Student: The target is the flagellar assembly protein FliW from an unclassified Cellulomonas: MTADLVDAARRTHLPEHLHLQAPMPGLAGYEDFTLTPLDDAGVLYALRSEPEGARPVRLFVVDPAVFFPEYAPVLDADVLTALGTDRAHAVRLVVVRPAEGGEPPTANLLAPLVLDPVSGTAVQTVLTEDWPLRAPLAPAA

The starting nanobody, numbered sequentially along its chain, is: QVQLVESGGGLVQAEGSLRLSCLVSGDIDFILSIGWYRQAPGKQREFVARIILGVYPDYADSVRGRFTISKDNSKKTLYLQMGSLQPEDTAVYYCRLLTYDDYWGQGTQVTVSS

In silico complex, binder last:
């Protein structure tokens, strides 16, 4: 696989639908999500799940490369294999908490949402490296 | 109750400049984005500029390099500095605040004459 093919895949828009291989903690029953861009720059997305008969869930995720250019987590090979992808093609998104009560917005760098951009299969995985659970967002360099 | 009040619109000659302001009032729990949209006569409302998560400015291609978005948190005011204005920039400019809810101002008219 050449670098040109990897770059071309990264220019592809993210899938509109994600299927989580396991529910995120605290969200049992929420495995199918819609991923909706909230901007034209591919920075901020809403994740929504509205199973029939259940309360709607809405989360916000960002591309961590925009805010954390040194974020290069080591993804477990078992996670990548289960997703049917590899390190070069897997996409990472991180859940954000918007600013509240004077606190800055933060991102969960410890537990990224890892996805195969082709199939939309995803999982939230807890990294073994020492990444912050509540990293303050910084402007892009 | 959240309210957005735009000001700073008016009539300006081509190649001129204007600064729009949007005063944000009310109790705001959090901000996903805040920005500017515009609607010219007979056209659909279009994105102009926004600040994502309070830290990342994003611009429409048609205004990149000419307009600058900024905010002053102590004054609860969003700004749009518009330079090198052209007749096609003529529109009603709206402030938009996105939280869990979607808030819009009443708009301010900008008219650029040749």
């Amino acid at each position: 696989m050449t670098a040109d093919l990897v770059d071309a895949a990264r220019r592809t828009h993210l899938p509109e639908h994600l299927h989580l291989q396991a529910p995120m903690p605290g969200l049992a029953g929420y495995e199918d999500f819609t991923l909706t861009p909230l901007d034209d720059a591919g920075v901020l997305y809403a994740l929504r799940s509205e199973p029939e008969g259940a309360r709607p869930v809405r989360l916000f995720v960002v591309d961590p490369a925009v805010f954390f250019p040194e974020y290069a987590p080591v993804l477990d090979a078992d996670v990548l294999t289960a997703l049917g992808t590899d390190r070069a093609h897997a996409v990472r998104l991180v859940v954000v908490r918007p600013a509240e009560g004077g606190e800055p917005p933060t991102a969960n760098l410890l537990a990224p949402l890892v996805l195969d951009p082709v199939s939309g299969t995803a999982v939230q995985t807890v990294l073994t490296e020492d990444w912050p659970l509540r990293a303050p967002l910084a402007p892009a360099a | 109750q959240v309210q957005l009040v735009e000001s700073g619109g008016g009539l300006v000659q081509a190649e001129g400049s204007l600064r729009l302001s949007c005063l944000v009032s009310g109790d705001i729990d959090f901000i996903l984005s805040i920005g500017w949209y515009r609607q010219a006569p007979g056209k659909q409302r279009e994105f102009v500029a926004r600040i994502i998560l309070g830290v990342y400015p994003d611009y429409a291609d048609s205004v990149r390099g000419r307009f600058t978005i900024s905010k002053d948190n102590s004054k609860k005011t969003l700004y749009l500095q518009m330079g090198s204005l052209q007749p096609e920039d003529t529109a009603v400019y709206y402030c938009r605040l996105l939280t869990y809810d979607d808030y819009w101002g009443q708009g301010t008219q900008v008219t650029v004459s040749s």

Tutor: All structures here, and all effects on binding, are computed rather than measured.

Student: The first round combines L53F and V55I in CDR2 with Y100P in CDR3. Would you expect that to destabilise the complex?

Tutor: Yes, probably severely, and no reliable pose emerges. In the starting nanobody, Leu53 touches the target's Leu44 and Leu137, Val55 meets its Phe67, and Tyr100 lies against its Arg58 and Phe60, with a backbone hydrogen bond to Arg58. Proline could distort CDR3, but the three effects can't be separated.

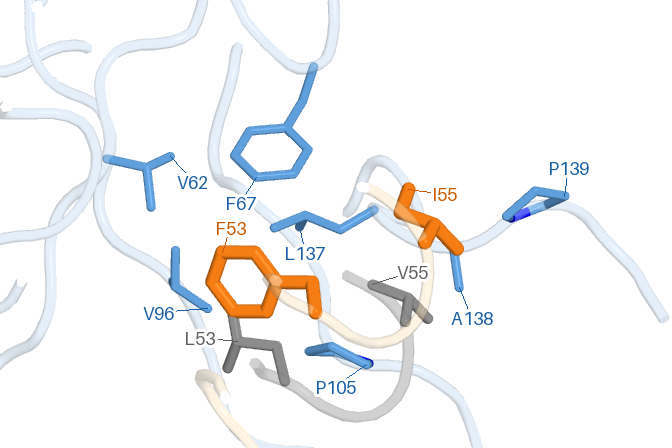
L53F and V55I near the target's Phe67 and Leu137, with old side chains gray, new ones orange and target residues blue. Each close-up shows one of several predicted models, with close polar atoms joined by dashes; some don't hold up in repeat predictions, and the text doesn't count them.

Student: What would Y100F alone do to binding strength, if anything?

Tutor: Probably next to nothing. Phenylalanine still rests on the target's Arg58 and Phe60, though the backbone hydrogen bond goes. Neither that bond nor the tyrosine hydroxyl seems essential. The starting sequence remains the working design.

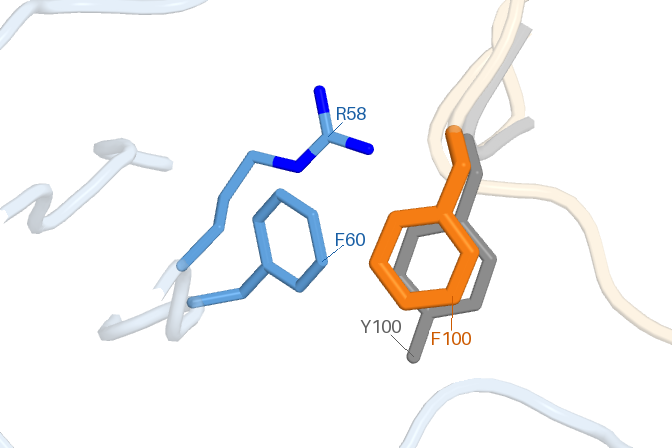
Y100F beside the target's Arg58 and Phe60.

Student: Take F30L and L32S in CDR1, plus I52L. Better binder, worse or equivalent?

Tutor: Far worse, by prediction, with no trustworthy placement. The binder's Phe30 normally touches the target's Pro98, Leu32 covers its Leu44, Phe60 and Pro98, and Ile52 meets its Asp39, Val43 and Leu44. A small polar serine could leave that greasy patch uncovered, though any of the swaps may contribute.

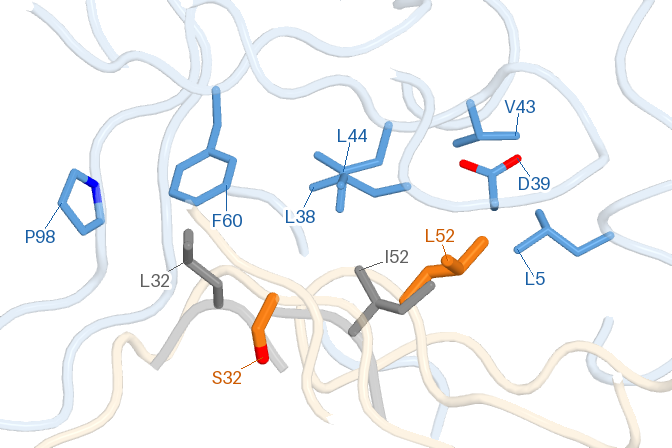
I52L and L32S around the target's Val43, Leu44 and Phe60.

Student: Would Y56K destabilise the complex?

Tutor: Yes, it likely would. Tyr56 in CDR2 lies across the target's Val43, Val66 and Phe67. Lysine keeps the latter two but loses Val43, suggesting that a broad ring suits this nonpolar surface better than a slender, charged chain.

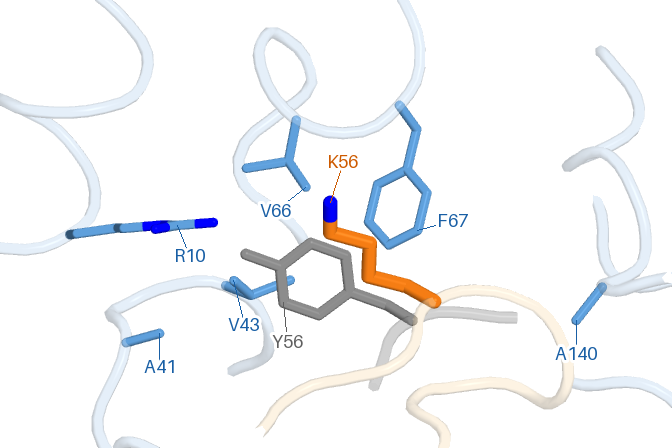
Y56K near the target's Val43, Val66 and Phe67.

Student: What should D29V, F30H and Y56W together do to binding?

Tutor: Probably weaken it greatly, and the pose becomes uncertain. Beforehand, the binder's Asp29 only grazes the target's loop from Ala99 to Gly101. Its Phe30 and Tyr56 make nonpolar contacts that a more polar histidine or bulkier tryptophan might disturb, but no single cause stands out.

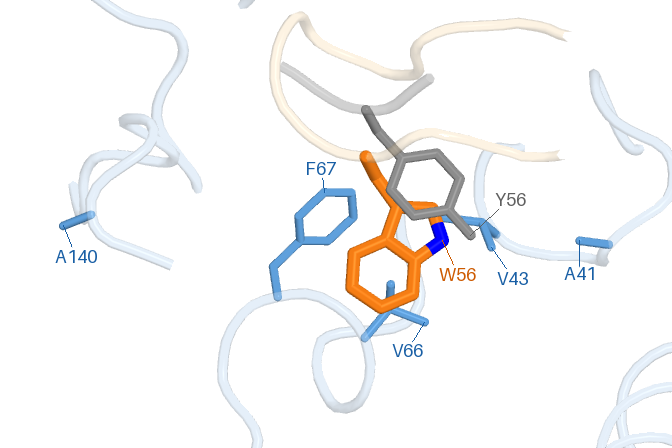
Y56W near the target's Val43, Val66 and Phe67.

Student: How does F30M compare?

Tutor: It is a better binder, according to the prediction. Methionine keeps the contact with the target's Pro98 and adds Phe60, perhaps because a flexible chain settles where a rigid ring cannot. F30M joins the working design.

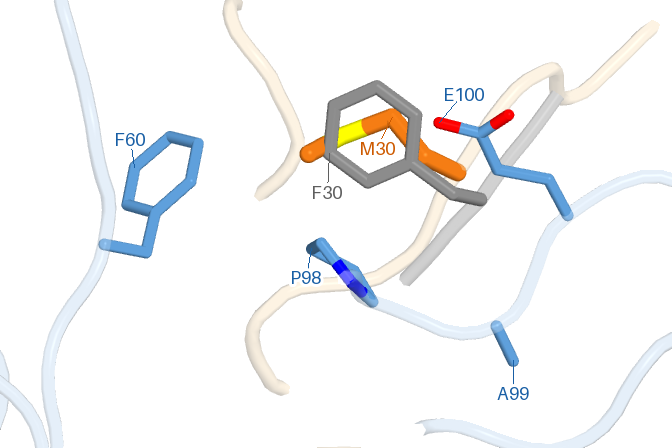
F30M beside the target's Phe60 and Pro98.

Student: Would you expect V55L to make that complex less stable?

Tutor: Yes, that is the prediction. Leucine extends beyond the target's Phe67 to Leu137 and Ala138, while the binder's Leu53 trades Leu137 for Phe67. That rearrangement may have a cost, but the contacts don't clearly explain the decline. Val55 stays.

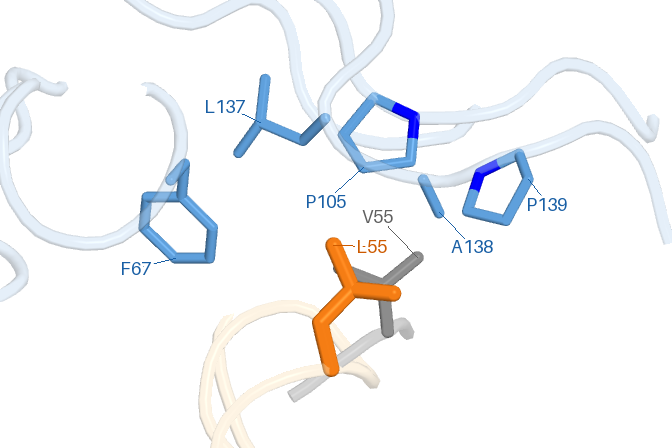
V55L near the target's Phe67, Leu137 and Ala138.

Student: What would L32Y, L53H and D58S do to binding strength?

Tutor: Probably reduce it sharply, with no dependable pose. The binder's Leu32 and Leu53 both sit against the target's Leu44 and Pro98, whereas its Asp58 only brushes the loop from Asp39 to Ala41. Extra bulk and polarity at the leucine sites are plausible causes, though neither is isolated.

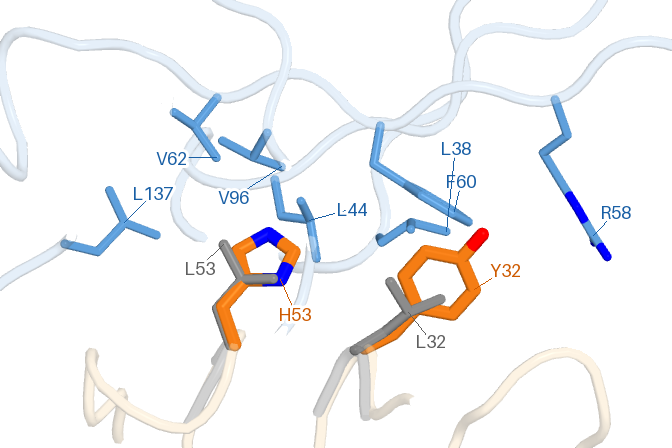
L53H and L32Y laid onto the earlier design's pose, near the target's Leu44, Phe60 and Leu137.

Student: Evaluate M30G, V55L and D101R together.

Tutor: A better binder is predicted. Gly30 gives up methionine's packing but forms a backbone-to-backbone hydrogen bond with the target's Ala99. The binder's Asp29 now rests on the target's Glu100 and hydrogen-bonds to its Gly101 backbone. Leu55 spans the target's Phe67 and Leu137 to Pro139, with Leu53 again shifting to Phe67. In CDR3, Arg101 has no lasting contact, like the aspartate before it.

Since V55L alone was unfavorable, glycine may be helping CDR1 approach the target, but the credit belongs to the combination. All three swaps enter the working design.

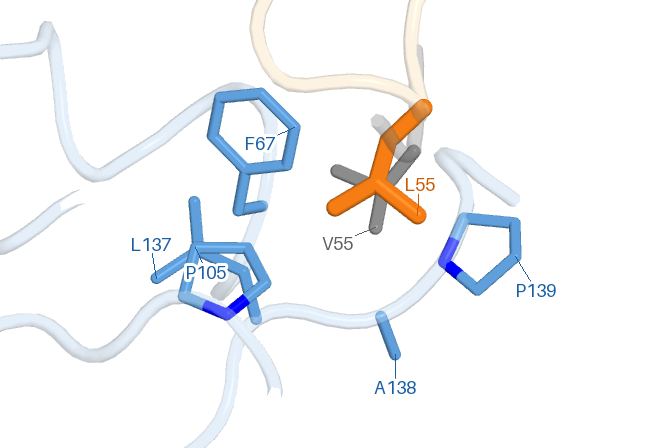
V55L beside the target's Phe67, Leu137, Ala138 and Pro139.

Student: Would G30D destabilise the new complex?

Tutor: Likely so. Aspartate keeps the backbone bond to the target's Ala99 and even touches Pro98, but it brings a negative charge close to the target's Glu100. Repulsion may outweigh the added contact, so Gly30 stays.

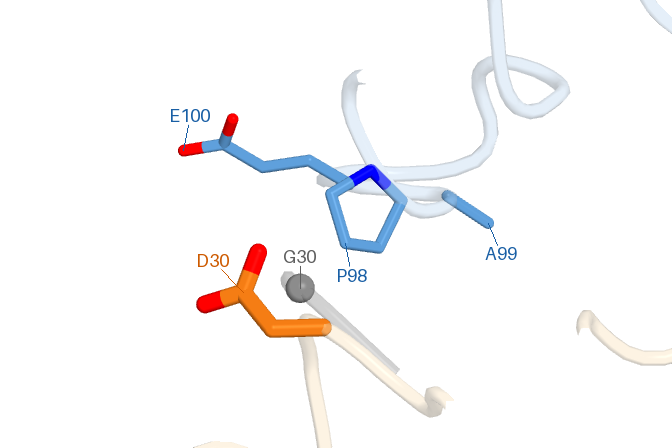
G30D beside the target's Pro98, Ala99 and Glu100.

Student: What do you expect Y100R to do to binding?

Tutor: Probably very little. Arginine loses tyrosine's packing and hydrogen bond, and puts a positive charge near the target's Arg58. Those contacts don't explain the even result, but together with Y100F it suggests a tolerant position. Tyrosine is kept.

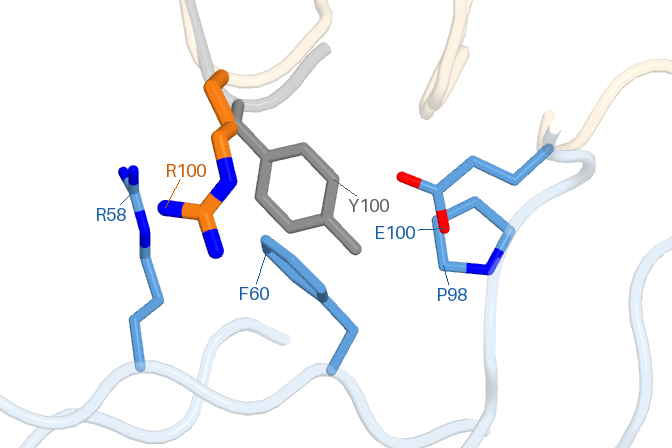
Y100R near the target's Arg58 and Phe60.

Student: And I52V: better, worse or equivalent?

Tutor: Much worse, in the prediction. Valine retains the target's Leu44 but no longer reaches Asp39 or Val43. Other binder residues slip too: Leu32 loses the target's Leu44, Leu53 its Phe67, and Tyr56 its Val66. New contacts from the binder's Tyr56 and Asp58 to the target's Asp39 apparently don't compensate. Isoleucine's extra carbon seems to help seat the surrounding interface.

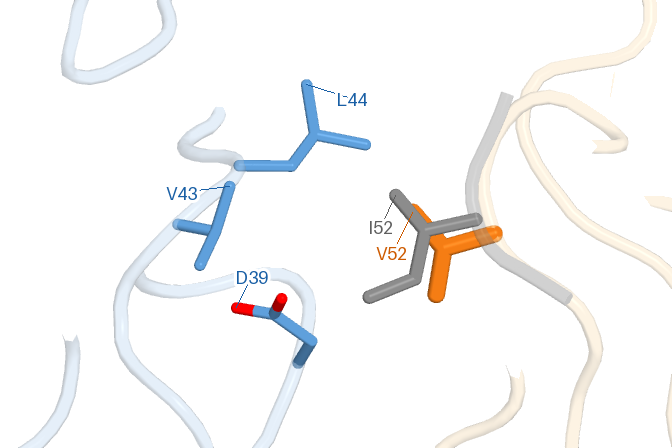
I52V beside the target's Asp39, Val43 and Leu44.

Student: Would G30V, L55Q and Y56S destabilise the complex?

Tutor: Yes, likely by a wide margin, and no credible pose remains. The binder's Leu55 and Tyr56 cover the nonpolar surface around the target's Phe67, which glutamine and serine would probably do poorly. Valine might also hinder the backbone approach to the target's Ala99. Their separate effects are unknown.

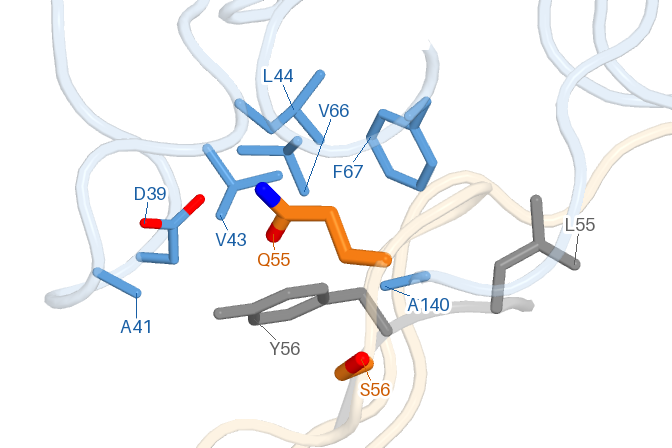
L55Q and Y56S laid onto the earlier design's pose, near the target's Val43, Val66 and Phe67.

Student: What would R50K, Y56F and L98F do to binding?

Tutor: Probably weaken it. At CDR2 position 50, lysine keeps arginine's hydrogen bond to the target's Leu38 backbone, but loses its packing on Asp39 and salt bridge with Asp40. Phe56 keeps most of tyrosine's contacts, except the target's Ala140. In CDR3, Phe98 settles against the target's Leu38, which leucine only grazed. The binder's Leu53 also leaves the target's Leu44, and Tyr100 stops packing against its Arg58. The salt bridge may matter, but it is one loss among several.

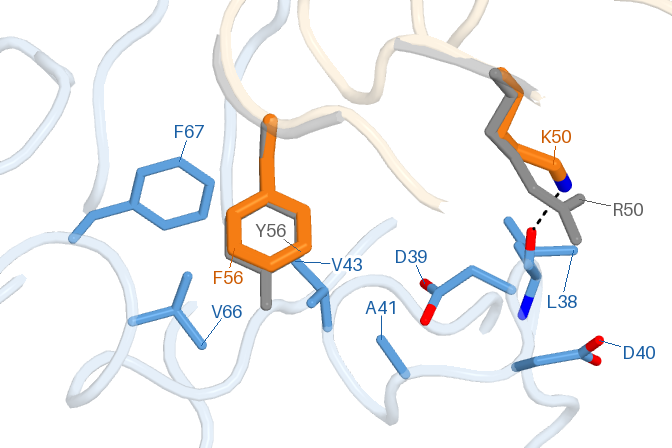
Y56F and R50K near the target's Leu38, Asp39, Asp40 and Phe67.

Student: How would you rate L32I?

Tutor: As a worse binder, by prediction. Isoleucine holds the target's Phe60 and Pro98 but misses Leu44. Much as with I52V, the binder's Tyr56 and Asp58 gain contact with the target's Asp39, while Ile52, Leu53 and Tyr56 lose its Val43, Phe67 and Val66, respectively. The two side chains are isomers, so shape seems decisive.

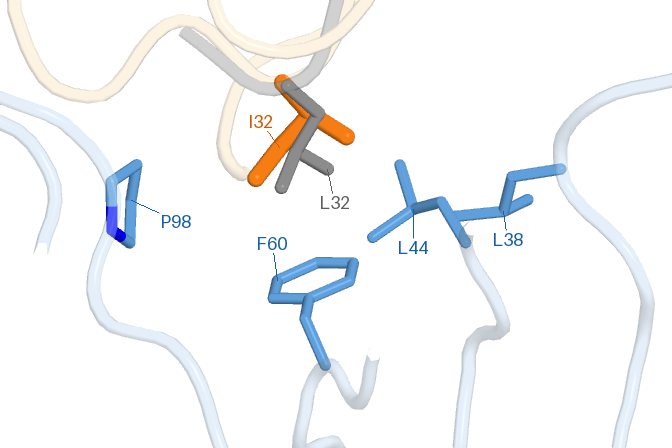
L32I among the target's Leu44, Phe60 and Pro98.

Student: Would G30Y, I31V and L55V together destabilise the complex?

Tutor: Yes, they likely would. Tyr30 leans on the target's Phe60 and Pro98, but the Ala99 backbone bond disappears, as does Asp29's hold on the target's Glu100 and Gly101. The binder's position 31 is peripheral with either residue. Val55 keeps leucine's partners and adds a backbone bond to the target's Ala140, while Leu53 returns from Phe67 to Leu137. That points tentatively to CDR1 as the source of the loss.

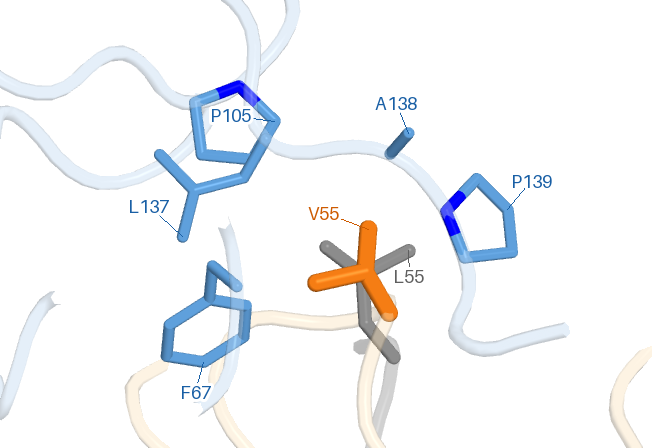
L55V near the target's Phe67, Leu137, Ala138 and Pro139.

Student: What would L32R do to binding strength?

Tutor: Probably weaken it drastically, with no convincing pose. It puts a long, charged side chain where leucine fits against the target's Leu44, Phe60 and Pro98. Burying charge in that hydrophobic patch is presumably costly.

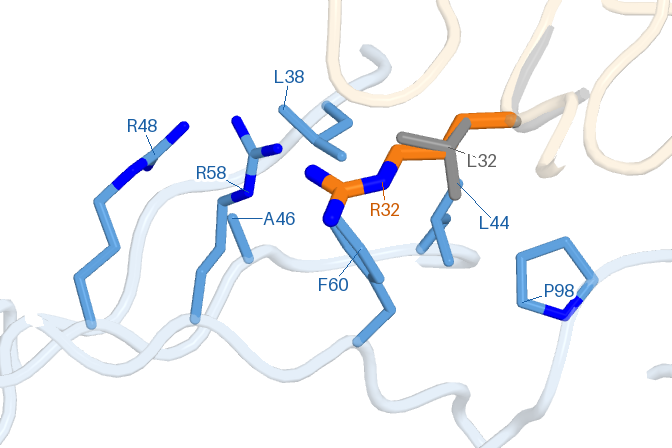
L32R laid onto the earlier design's pose, near the target's Leu44, Phe60 and Pro98.

Student: Evaluate I31V, D58Y and L98H.

Tutor: The predicted binder is far worse. Tyrosine replaces the binder's Asp58, which sat near the like-charged Asp39 and Asp40 of the target, and rests against Asp40 and Ala41. However, Arg50 loses its salt bridge to Asp40, and Tyr100 its hydrogen bond to the target's Arg58. The binder's Val31 stays marginal, and His98 loses leucine's faint touch on the target's Leu38. The new ring may displace Arg50, though that isn't tested alone.

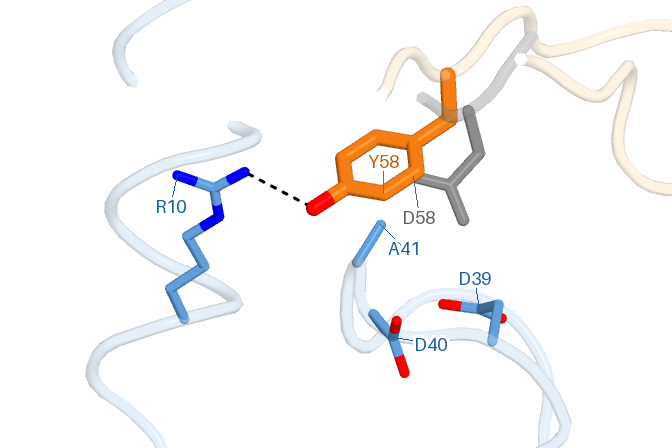
D58Y beside the target's Asp39, Asp40 and Ala41.

Student: Which design is best overall?

Tutor: The one from round nine, differing from the start by F30G, V55L and D101R. It is predicted to bind far better than the starting nanobody, with moderate confidence in the interface: QVQLVESGGGLVQAEGSLRLSCLVSGDIDGILSIGWYRQAPGKQREFVARIILGLYPDYADSVRGRFTISKDNSKKTLYLQMGSLQPEDTAVYYCRLLTYRDYWGQGTQVTVSS

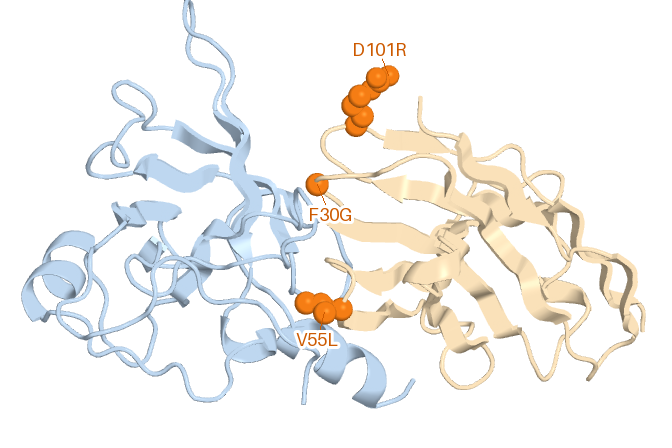
The whole final complex, with the target pale blue, the binder pale orange and side chains that differ from the start as orange spheres.

Student: So what does this target want from a binder?

Tutor: The predictions favor closely fitted hydrophobic side chains at the center: Leu32 against the target's Leu44, Phe60 and Pro98, and Ile52 against its Asp39, Val43 and Leu44. Around the target's Phe67, they favor nonpolar residues at binder positions 53 and 55 and a ring such as Tyr56, although Leu55 comes out ahead only in combination.

At the edges, they favor Gly30 and Asp29 hydrogen-bonding to the target's backbone at Ala99 and Gly101, and Arg50 pairing with its Asp40, though that evidence comes largely from combined swaps. The binder's position 100 appears tolerant.

They argue against charge at binder position 32, lysine at 56, an acid at 30 beside the target's Glu100, and even modest reshaping of Leu32 or Ile52.